Target, a bacterial plasmid stabilization protein: MTYCFHPAAEAEYLECIAWYESKRPGLGFTYLAEFERVMAVVCESPRRYSVEKGPDVRRIGMKRFPYNVLYRETAGAVQVLAVSHHRRRPQYWLGRL

Starting antibody Fv: VH: QVQLQESGPGLVKPSETLSLTCTVSGFSVSLFYLHWVRQAPGKGLEWLGVIYGSEYTTYNTPFTSRLTISVDTSKNQFSLKLSSVTAADTAVYYCARYENFYLLHWGQGTLVTVSS VL: EIVLTQSPDFQSVTPKEKVTITCRASQSNVLSFHWYQQKPDQSPKLLIKHVPTLQSGIPSRFSGSGSGTDFTLTINSLEAEDAATYYCQQYSNNRFTFGQGTKLEIK

The two are predicted to dock like this:
């Protein structure tokens, strides 16, 4: 199964990559590599992880970074709805559904 | 499996509108960023633009006044229209699906010749 | 905006030799670099994504390296089927940019 981004989620992801790269050369690429690893696990077993908002929105944490990936399965793909810092207001992404 | 295929007229007259359609299978056009890229004979790859959904578009700067990319969700297709063509628009036109900053899935390409 | 300049434009090469192709970006605000192979009458094929990561199914004789504005594609032991044109590509500000291409031919 492959994944896609909601436009707002991609914007968040790009901002994170740029922010980490600005702190230390190569850190943004480490973040990108961790995100790819997380998405590989999600795409292999999309229903394995915690339900954030029933029945179809799920959450998985990034191990090395204080971020969660919010996603749903739709039309044969995993759609990333948010790349959310742990301190963001819960469910701020609801308008993306 | 993910597939993209370009279709449309192979010959277009100067000053007219070049119109191409990309038919996709294995995914929904509404969920992915979808790109057009062209290649003039013997030349390099030239990015034309991208669409997401029905209205989110970005076009390469030289094409902003002539290029329209659109989606037909009911047919699972997206299209390119390039107005006021000249011989310089003769190229192989590719549709492609965006992944994570790269284009992994490409159509076979279709040659469009602009000639009288 | 961002221009990618490849070097060389063309190279005639002998099988089993090491081949190096370079790509230089005009600015350093790049999020990622990628390499494609294109054979005559075929669509481009992704070789390297997010330098240095090799795409699935690509032979290990291909490798990518570099950072900042200077990136390299290396073919460590050239094979006859590697005769093709190679393109680098970057992404920034919702825009794709390709290098002008490097054509490799086998002697």
């Amino acid at each position: 199964m492959t994944y896609c981004f909601h436009p707002a989620a991609e914007a968040e992801y790009l901002e994170c990559i740029a922010w980490y790269e600005s702190k230390r050369p190569g850190l943004g690429f480490t973040y990108l590599a961790e995100f790819e690893r997380v998405m590989a696990v999600v795409c292999e077993s999309p229903r394995r992880y915690s339900v954030e908002k029933g029945p179809d929105v799920r959450r998985i944490g990034m191990k090395r970074f204080p971020y969660n990936v919010l996603y749903r399965e739709t039309a044969g793909a995993v759609q990333v709805l948010a790349v959310s810092h742990h301190r963001r207001r819960p469910q701020y992404w609801l308008g993306r559904l | 499996q993910v597939q993209l295929q370009e279709s449309g007229p192979g010959l277009v007259k100067p000053s007219e509108t070049l119109s191409l359609t990309c038919t996709v299978s294995g995914f929904s056009v509404s969920l992915f960023y979808l790109h057009w890229v062209r290649q003039a004979p013997g030349k390099g790859l030239e990015w034309l633009g991208v669409i997401y959904g029905s209205e989110y578009t970005t076009y390469n700067t030289p094409f902003t006044s002539r290029l329209t990319i659109s989606v037909d969700t009911s047919k699972n297709q997206f299209s390119l229209k390039l107005s006021s063509v000249t011989a310089a628009d003769t190229a192989v036109y590719y549709c492609a699906r965006y992944e994570n900053f790269y284009l992994l899935h490409w159509g076979q390409g279709t040659l469009v010749t602009v000639s009288s | 905006e961002i221009v990618l300049t490849q070097s060389p434009d063309f190279q005639s090469v002998t099988p089993k030799e090491k081949v190096t192709i370079t790509c230089r970006a005009s600015q350093s605000n790049v999020l990622s670099f990628h390499w494609y192979q294109q054979k005559p009458d075929q669509s481009p094929k992704l070789l390297i994504k997010h330098v240095p990561t090799l795409q699935s199914g690509i032979p290990s004789r291909f490798s990518g390296s570099g950072s900042g504005t200077d990136f390299t594609l290396t073919i460590n032991s050239l094979e006859a089927e590697d005769a093709a044109t190679y393109y680098c590509q970057q992404y920034s500000n919702n825009r794709f940019t390709f290098g002008q291409g490097t054509k490799l031919e086998i002697k």

The site combines a helical face, including Pro7, Glu10, Tyr13, Leu14, Ile17 and Leu32, with strands bearing Tyr3, Cys4 and Thr74. Antibody residues are marked heavy or light and numbered sequentially along each chain; unmarked residues are the target's. All structures and binding effects here are computed estimates that experiments would have to confirm. Each variant modifies the template, the best design so far.

## Variant 1

Heavy Phe32 rests against Tyr3, Cys4 and Ala77, heavy Tyr52 meets Pro7, and light Leu31 grazes Leu14, Ile17 and Phe29. Is the interaction likely to be reinforced by changing heavy phenylalanine 32 to tyrosine, heavy tyrosine 52 to leucine and light leucine 31 to methionine?

No, it is predicted to be badly undermined. No reliable pose emerges to show why.

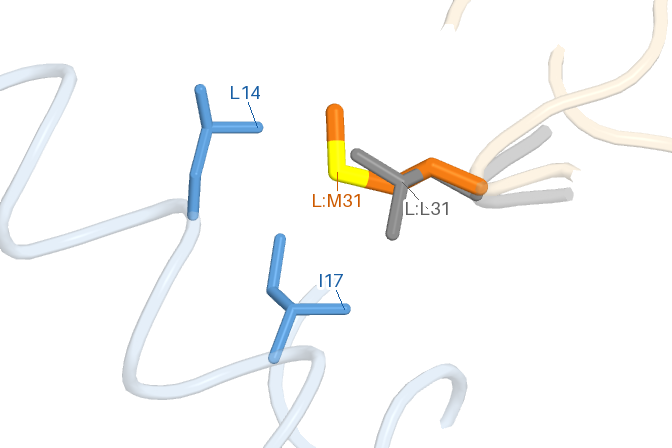
Light leucine 31 (old side chain gray) to methionine (new, orange), overlaid on the template pose near target Leu14 and Ile17 (blue). These views use one predicted model apiece and draw its polar contacts as dashes; the text goes by what most predictions agree on, which may be fewer bonds.

## Variant 2

Heavy Tyr98 hydrogen-bonds to Glu10, and heavy Phe101 lies against Tyr13, Leu14, Ile17 and Leu32. Does it hurt or help to change heavy phenylalanine 32 to aspartate, heavy tyrosine 98 to asparagine, heavy phenylalanine 101 to tyrosine and light leucine 31 to tyrosine?

It greatly hurts predicted binding. The pose is uncertain, but added polarity beside hydrophobic surfaces may contribute.

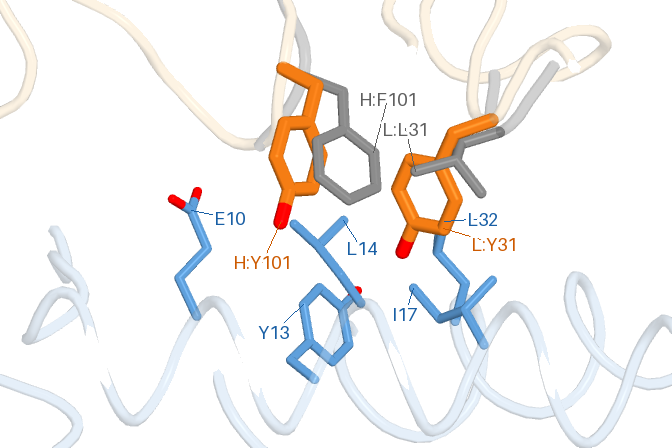
Heavy phenylalanine 101 and light leucine 31 to tyrosine, overlaid on the template pose near Tyr13, Leu14 and Ile17.

## Variant 3

Light Leu31 and light Asn94 both brush Leu14. How do light leucine 31 to isoleucine and light asparagine 94 to arginine look for binding?

Unremarkable, with predicted binding about unchanged, so the template stays. The isoleucine grazes only Leu14. The arginine forms a salt bridge with Glu10, perhaps just repaying the cost of shedding water.

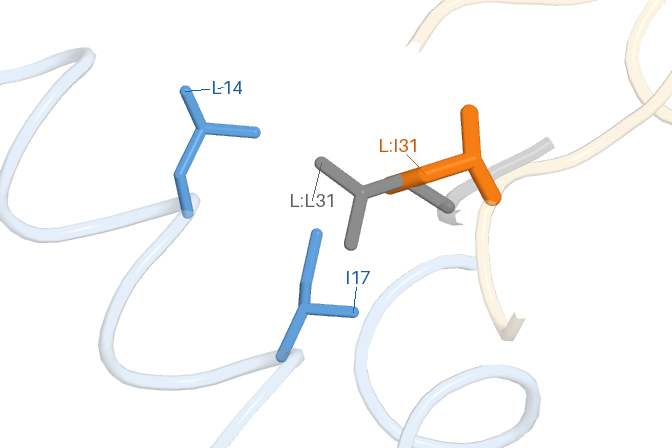
Light leucine 31 to isoleucine, beside Leu14 and Ile17.

## Variant 4

Heavy Leu31 contacts Thr74, while heavy Asn100 hydrogen-bonds to Tyr3, Tyr13 and Glu36. How would you characterise heavy leucine 31 to methionine, heavy asparagine 100 to leucine and heavy phenylalanine 101 to isoleucine?

Unfavourable: modelled binding suffers severely, with no dependable pose. Leucine's side chain cannot hydrogen-bond and isoleucine lacks the broad ring, so either loss could matter.

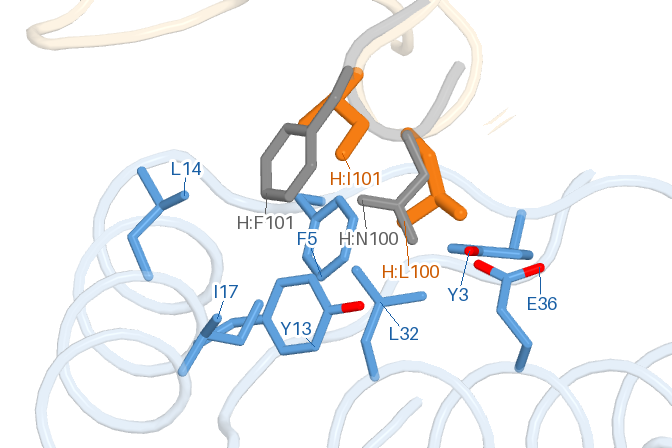
Heavy asparagine 100 to leucine and phenylalanine 101 to isoleucine, overlaid on the template pose near Tyr3, Tyr13, Leu14 and Glu36.

## Variant 5

Heavy Leu31 and heavy Phe32 face the strands, and light Asn94 skims Leu14. Does the antibody attach better after changing heavy leucine 31 to isoleucine, heavy phenylalanine 32 to arginine and light asparagine 94 to arginine?

Yes, it is predicted to attach better, and this becomes the template. Heavy Ile31 reaches Cys4, Thr74 and Ala75, heavy Arg32 hydrogen-bonds to Thr2, and light Arg94 has no lasting partner.

Elsewhere, heavy Tyr33 gains a hydrogen bond to the Phe5 backbone, heavy Tyr52 gains one to Gln79, and heavy Tyr56 meets Pro7. Heavy Asn100 leaves Tyr13, and heavy Tyr98 loses its packing against Glu10. The antibody seems to settle differently against the strands, though no single change can claim the gain.

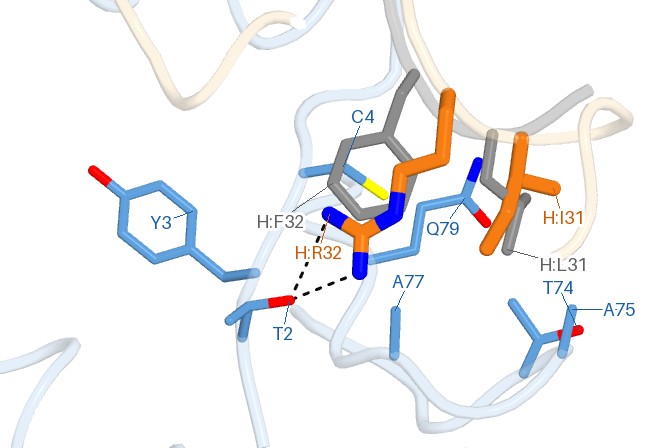
Heavy leucine 31 to isoleucine and phenylalanine 32 to arginine, near Thr2, Cys4, Thr74 and Ala75.

## Variant 6

Heavy Ile31 and heavy Tyr56 hold those new contacts, while heavy Glu99 has no steady partner. What would you expect from heavy isoleucine 31 to lysine, heavy tyrosine 56 to methionine and heavy glutamate 99 to leucine?

Expect much weaker binding. The pose is unresolved, but lysine's charge may fit poorly where isoleucine packs.

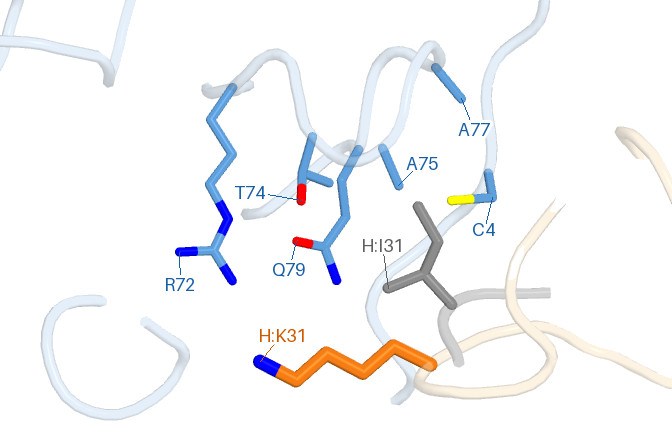
Heavy isoleucine 31 to lysine, near Cys4, Arg72 and Thr74.

## Variant 7

Heavy Tyr33 bonds to the Phe5 backbone and leans on Phe5 and Pro7; light His50 touches Leu32. Are heavy tyrosine 33 to isoleucine and light histidine 50 to phenylalanine likely to reinforce the interaction?

No, the prediction has it sharply undermined, without a trustworthy pose. Losing the tyrosine's ring and hydroxyl is one plausible cause.

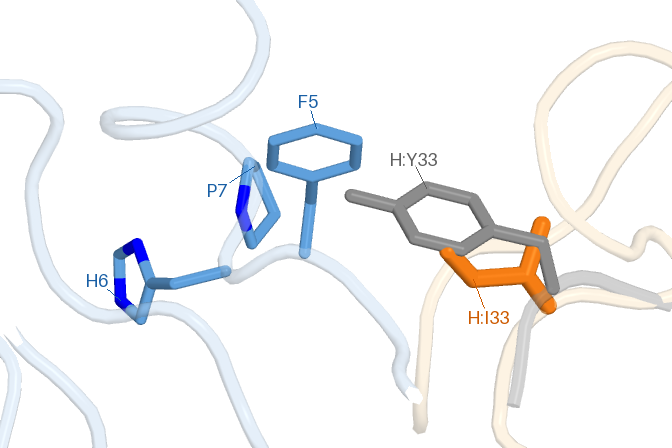
Heavy tyrosine 33 to isoleucine, overlaid on the template pose near Phe5, His6 and Pro7.

## Variant 8

Heavy Ser28 grazes Ala75, and heavy Tyr52 engages Pro7 and Gln79. Heavy Phe101 covers Glu10, Tyr13 and Leu14, and light Leu31 meets Ile17 and Glu21. Do heavy serine 28 to tyrosine, heavy tyrosine 52 to isoleucine, heavy phenylalanine 101 to threonine and light leucine 31 to lysine hurt or help?

They hurt computed binding severely. No clear pose results, possibly because two contacting rings disappear together.

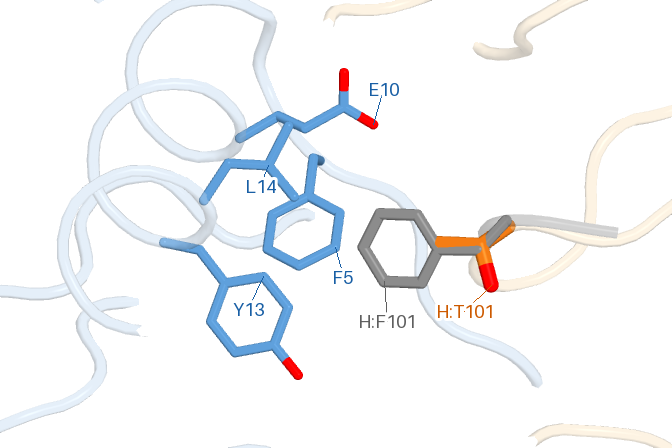
Heavy phenylalanine 101 to threonine, overlaid on the template pose near Glu10, Tyr13 and Leu14.

## Variant 9

Light Ser32 makes no stable contact, and light Val51 just reaches Phe29. How do light serine 32 to leucine and light valine 51 to alanine look?

Promising: predicted binding improves, and both changes enter the template. The leucine brushes target Leu14 and Leu32, while the alanine has no consistent contact. Extra hydrophobic cover may help, though such faint contacts explain little.

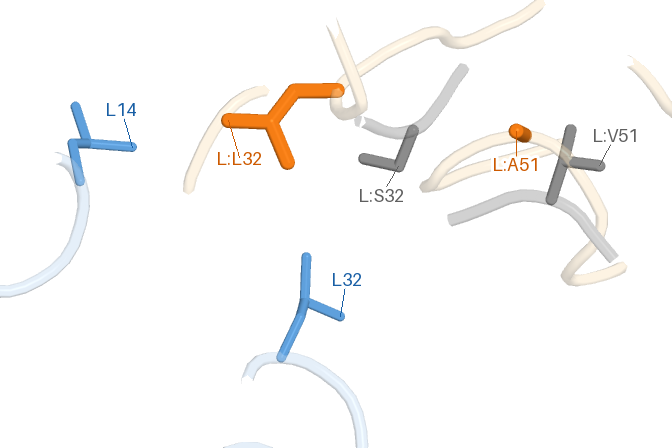
Light serine 32 to leucine and valine 51 to alanine, with target Leu14 and Leu32.

## Variant 10

Heavy Ile31 sits on Cys4, Thr74 and Ala75, heavy Arg32 bonds to Thr2, and light Leu31 touches Ile17. What is the effect of heavy isoleucine 31 to leucine, heavy arginine 32 to phenylalanine and light leucine 31 to valine?

Very unfavourable for modelled binding. Heavy Phe32 regains its original packing, light Val31 meets Glu21 and Phe29, and heavy Asn100 recovers bonds to Tyr13 and Glu36. However, heavy Leu31 misses Cys4, and the bonds to Thr2 and the Phe5 backbone vanish. This suggests the isoleucine and arginine pair matters, although the valine may share the blame.

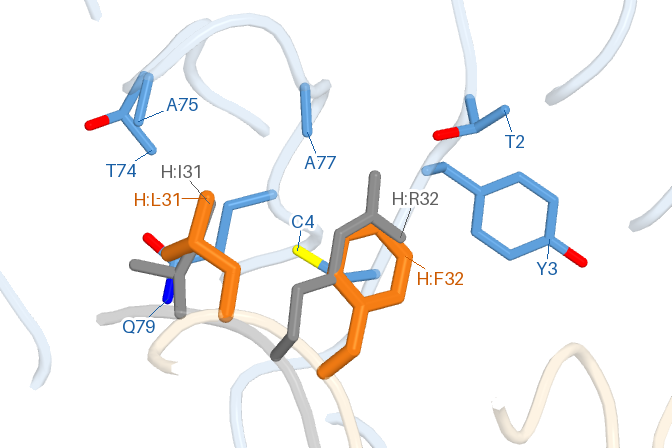
Heavy isoleucine 31 to leucine and arginine 32 to phenylalanine, near Thr2, Tyr3, Cys4 and Thr74.

## Variant 11

Heavy Thr57 has no regular partner, and light Leu31 rests on Ile17. Does the antibody attach better with heavy threonine 57 to arginine and light leucine 31 to isoleucine?

No, it is expected to attach about as before, and neither change is kept. The arginine finds no partner and the isoleucine still meets Ile17, which probably explains the tie.

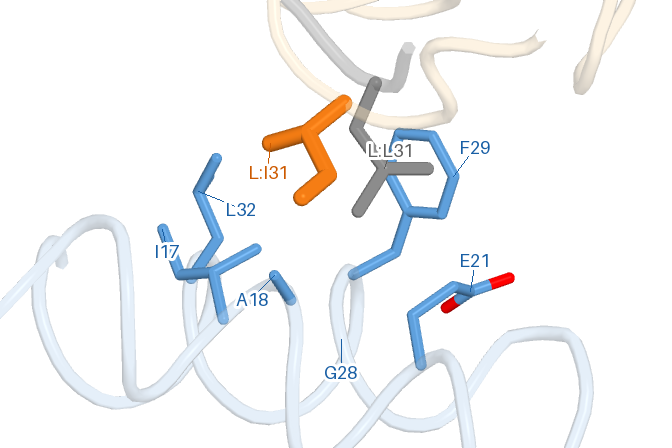
Light leucine 31 to isoleucine, near Ile17, Glu21 and Phe29.

## Variant 12

Heavy Tyr56 lies on Pro7, and light Leu32 skims target Leu14 and Leu32. What would you expect from heavy tyrosine 56 to leucine and light leucine 32 to valine?

Expect roughly unchanged binding; the template stays. The new leucine still covers Pro7, and the valine brushes Leu14. Heavy Asn100 gains bonds to Tyr13 and Glu36, perhaps offsetting the loss of heavy Tyr33's bond to Phe5 and light Tyr91's contact with Leu14.

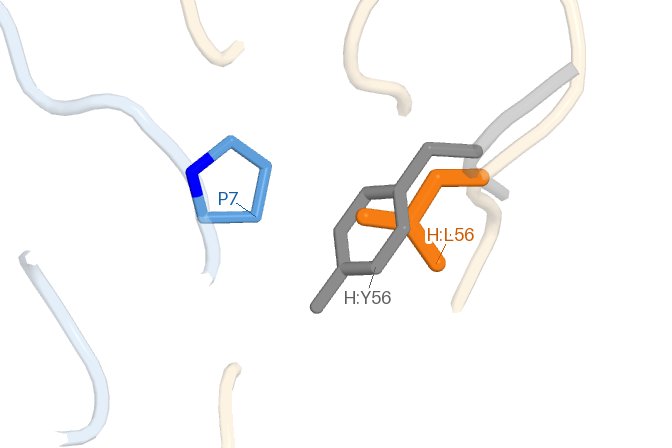
Heavy tyrosine 56 to leucine, beside Pro7.

## Variant 13

Heavy Tyr56 contacts Pro7, and heavy Tyr98 bonds to Glu10. Is the interaction likely to be reinforced by heavy tyrosine 56 to phenylalanine and heavy tyrosine 98 to aspartate?

No, it is computed to be far weaker. The phenylalanine retains Pro7, but the aspartate loses Glu10, and light Tyr91 stops packing there too. The likelier culprit is the aspartate, which replaces a glutamate's hydrogen-bond donor with a like charge.

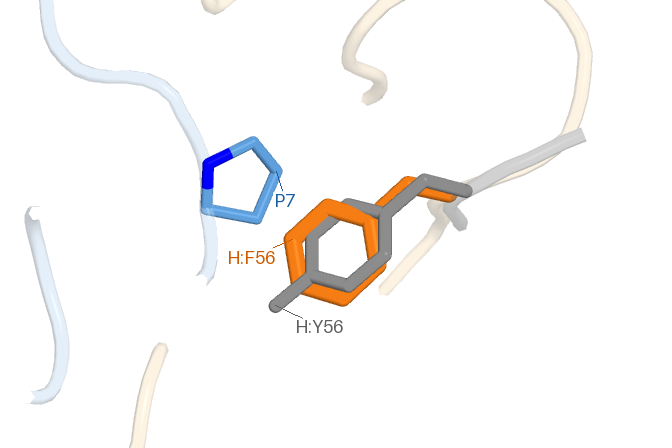
Heavy tyrosine 56 to phenylalanine, beside Pro7.

## Variant 14

Heavy Glu99 grazes Thr2 and light Leu31 meets Ile17, while light Gln55 and light Phe96 lack steady contacts. Do heavy glutamate 99 to aspartate, light leucine 31 to isoleucine, light glutamine 55 to glutamate and light phenylalanine 96 to leucine hurt or help?

They help predicted binding, and all enter the template. Only light Ile31 holds on to the target, at Ile17 and Phe29. Earlier variants carrying it show no gain, so the other changes may act indirectly, perhaps through loop shape.

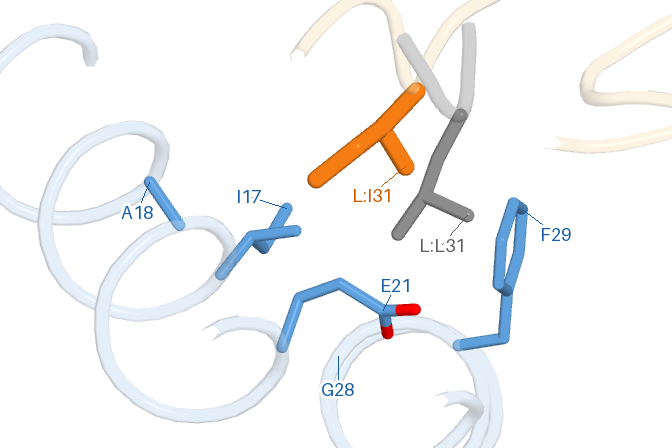
Light leucine 31 to isoleucine, near Ile17 and Phe29.

## Variant 15

Heavy Ser30 brushes Ala75, and heavy Asn100 bonds to the Tyr3 backbone while nestling against Tyr3 and Phe5. How do heavy serine 30 to tyrosine and heavy asparagine 100 to tryptophan look?

Poor; predicted binding deteriorates greatly. The tyrosine still only brushes Ala75. The tryptophan bonds to both backbone and side chain of Tyr3 but loses Phe5, so its bulk may be ill suited here.

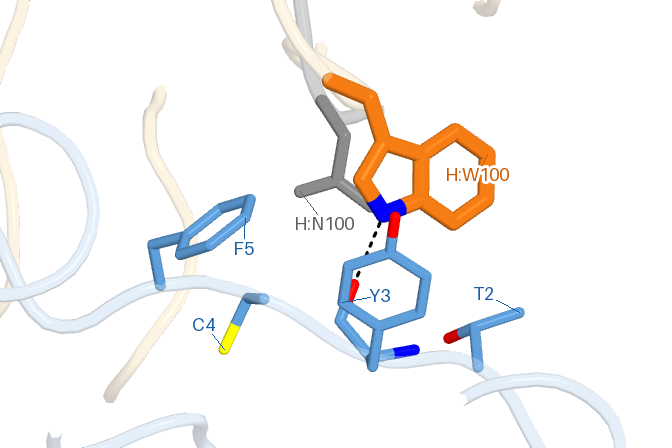
Heavy asparagine 100 to tryptophan, near Tyr3 and Phe5.

## What this target wants

The best design is variant 14, which also carries the changes of variants 5 and 9 and is predicted to bind far better than the start.

Its sequence: VH: QVQLQESGPGLVKPSETLSLTCTVSGFSVSIRYLHWVRQAPGKGLEWLGVIYGSEYTTYNTPFTSRLTISVDTSKNQFSLKLSSVTAADTAVYYCARYDNFYLLHWGQGTLVTVSS VL: EIVLTQSPDFQSVTPKEKVTITCRASQSNVILFHWYQQKPDQSPKLLIKHAPTLESGIPSRFSGSGSGTDFTLTINSLEAEDAATYYCQQYSNRRLTFGQGTKLEIK

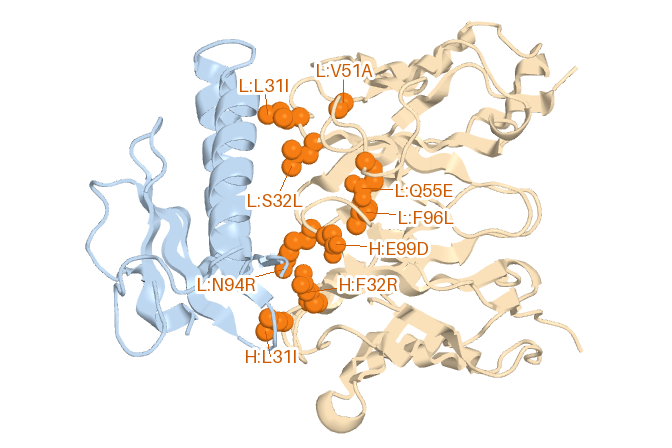
The final complex, with the target pale blue, the antibody pale orange and side chains that differ from the start as orange spheres.

Along the strands, the predictions favor branched, hydrophobic heavy Ile31 against Cys4, Thr74 and Ala75, paired with heavy Arg32 bonding to Thr2 and the Tyr3 backbone. Compact, polar heavy Asn100 also bonds to that backbone. Around Pro7, they favor heavy Tyr33 and heavy Tyr52, which combine ring packing with bonds to the Phe5 backbone and Gln79; heavy position 56 appears to tolerate leucine.

On the helical face, they favor hydroxyl donors for Glu10, from heavy Tyr98 and light Tyr91, and the ring of heavy Phe101 across Phe5, Glu10, Tyr13 and Leu14. Light Ile31 covers Ile17 and Phe29, light His50 meets target Leu32, and a nonpolar residue seems to suit light position 32.

They disfavor variants that strip the central rings, put charge at heavy 31 or 98, or place large hydrophobic residues at heavy 100. Because every variant combines changes, each of these preferences remains an inference.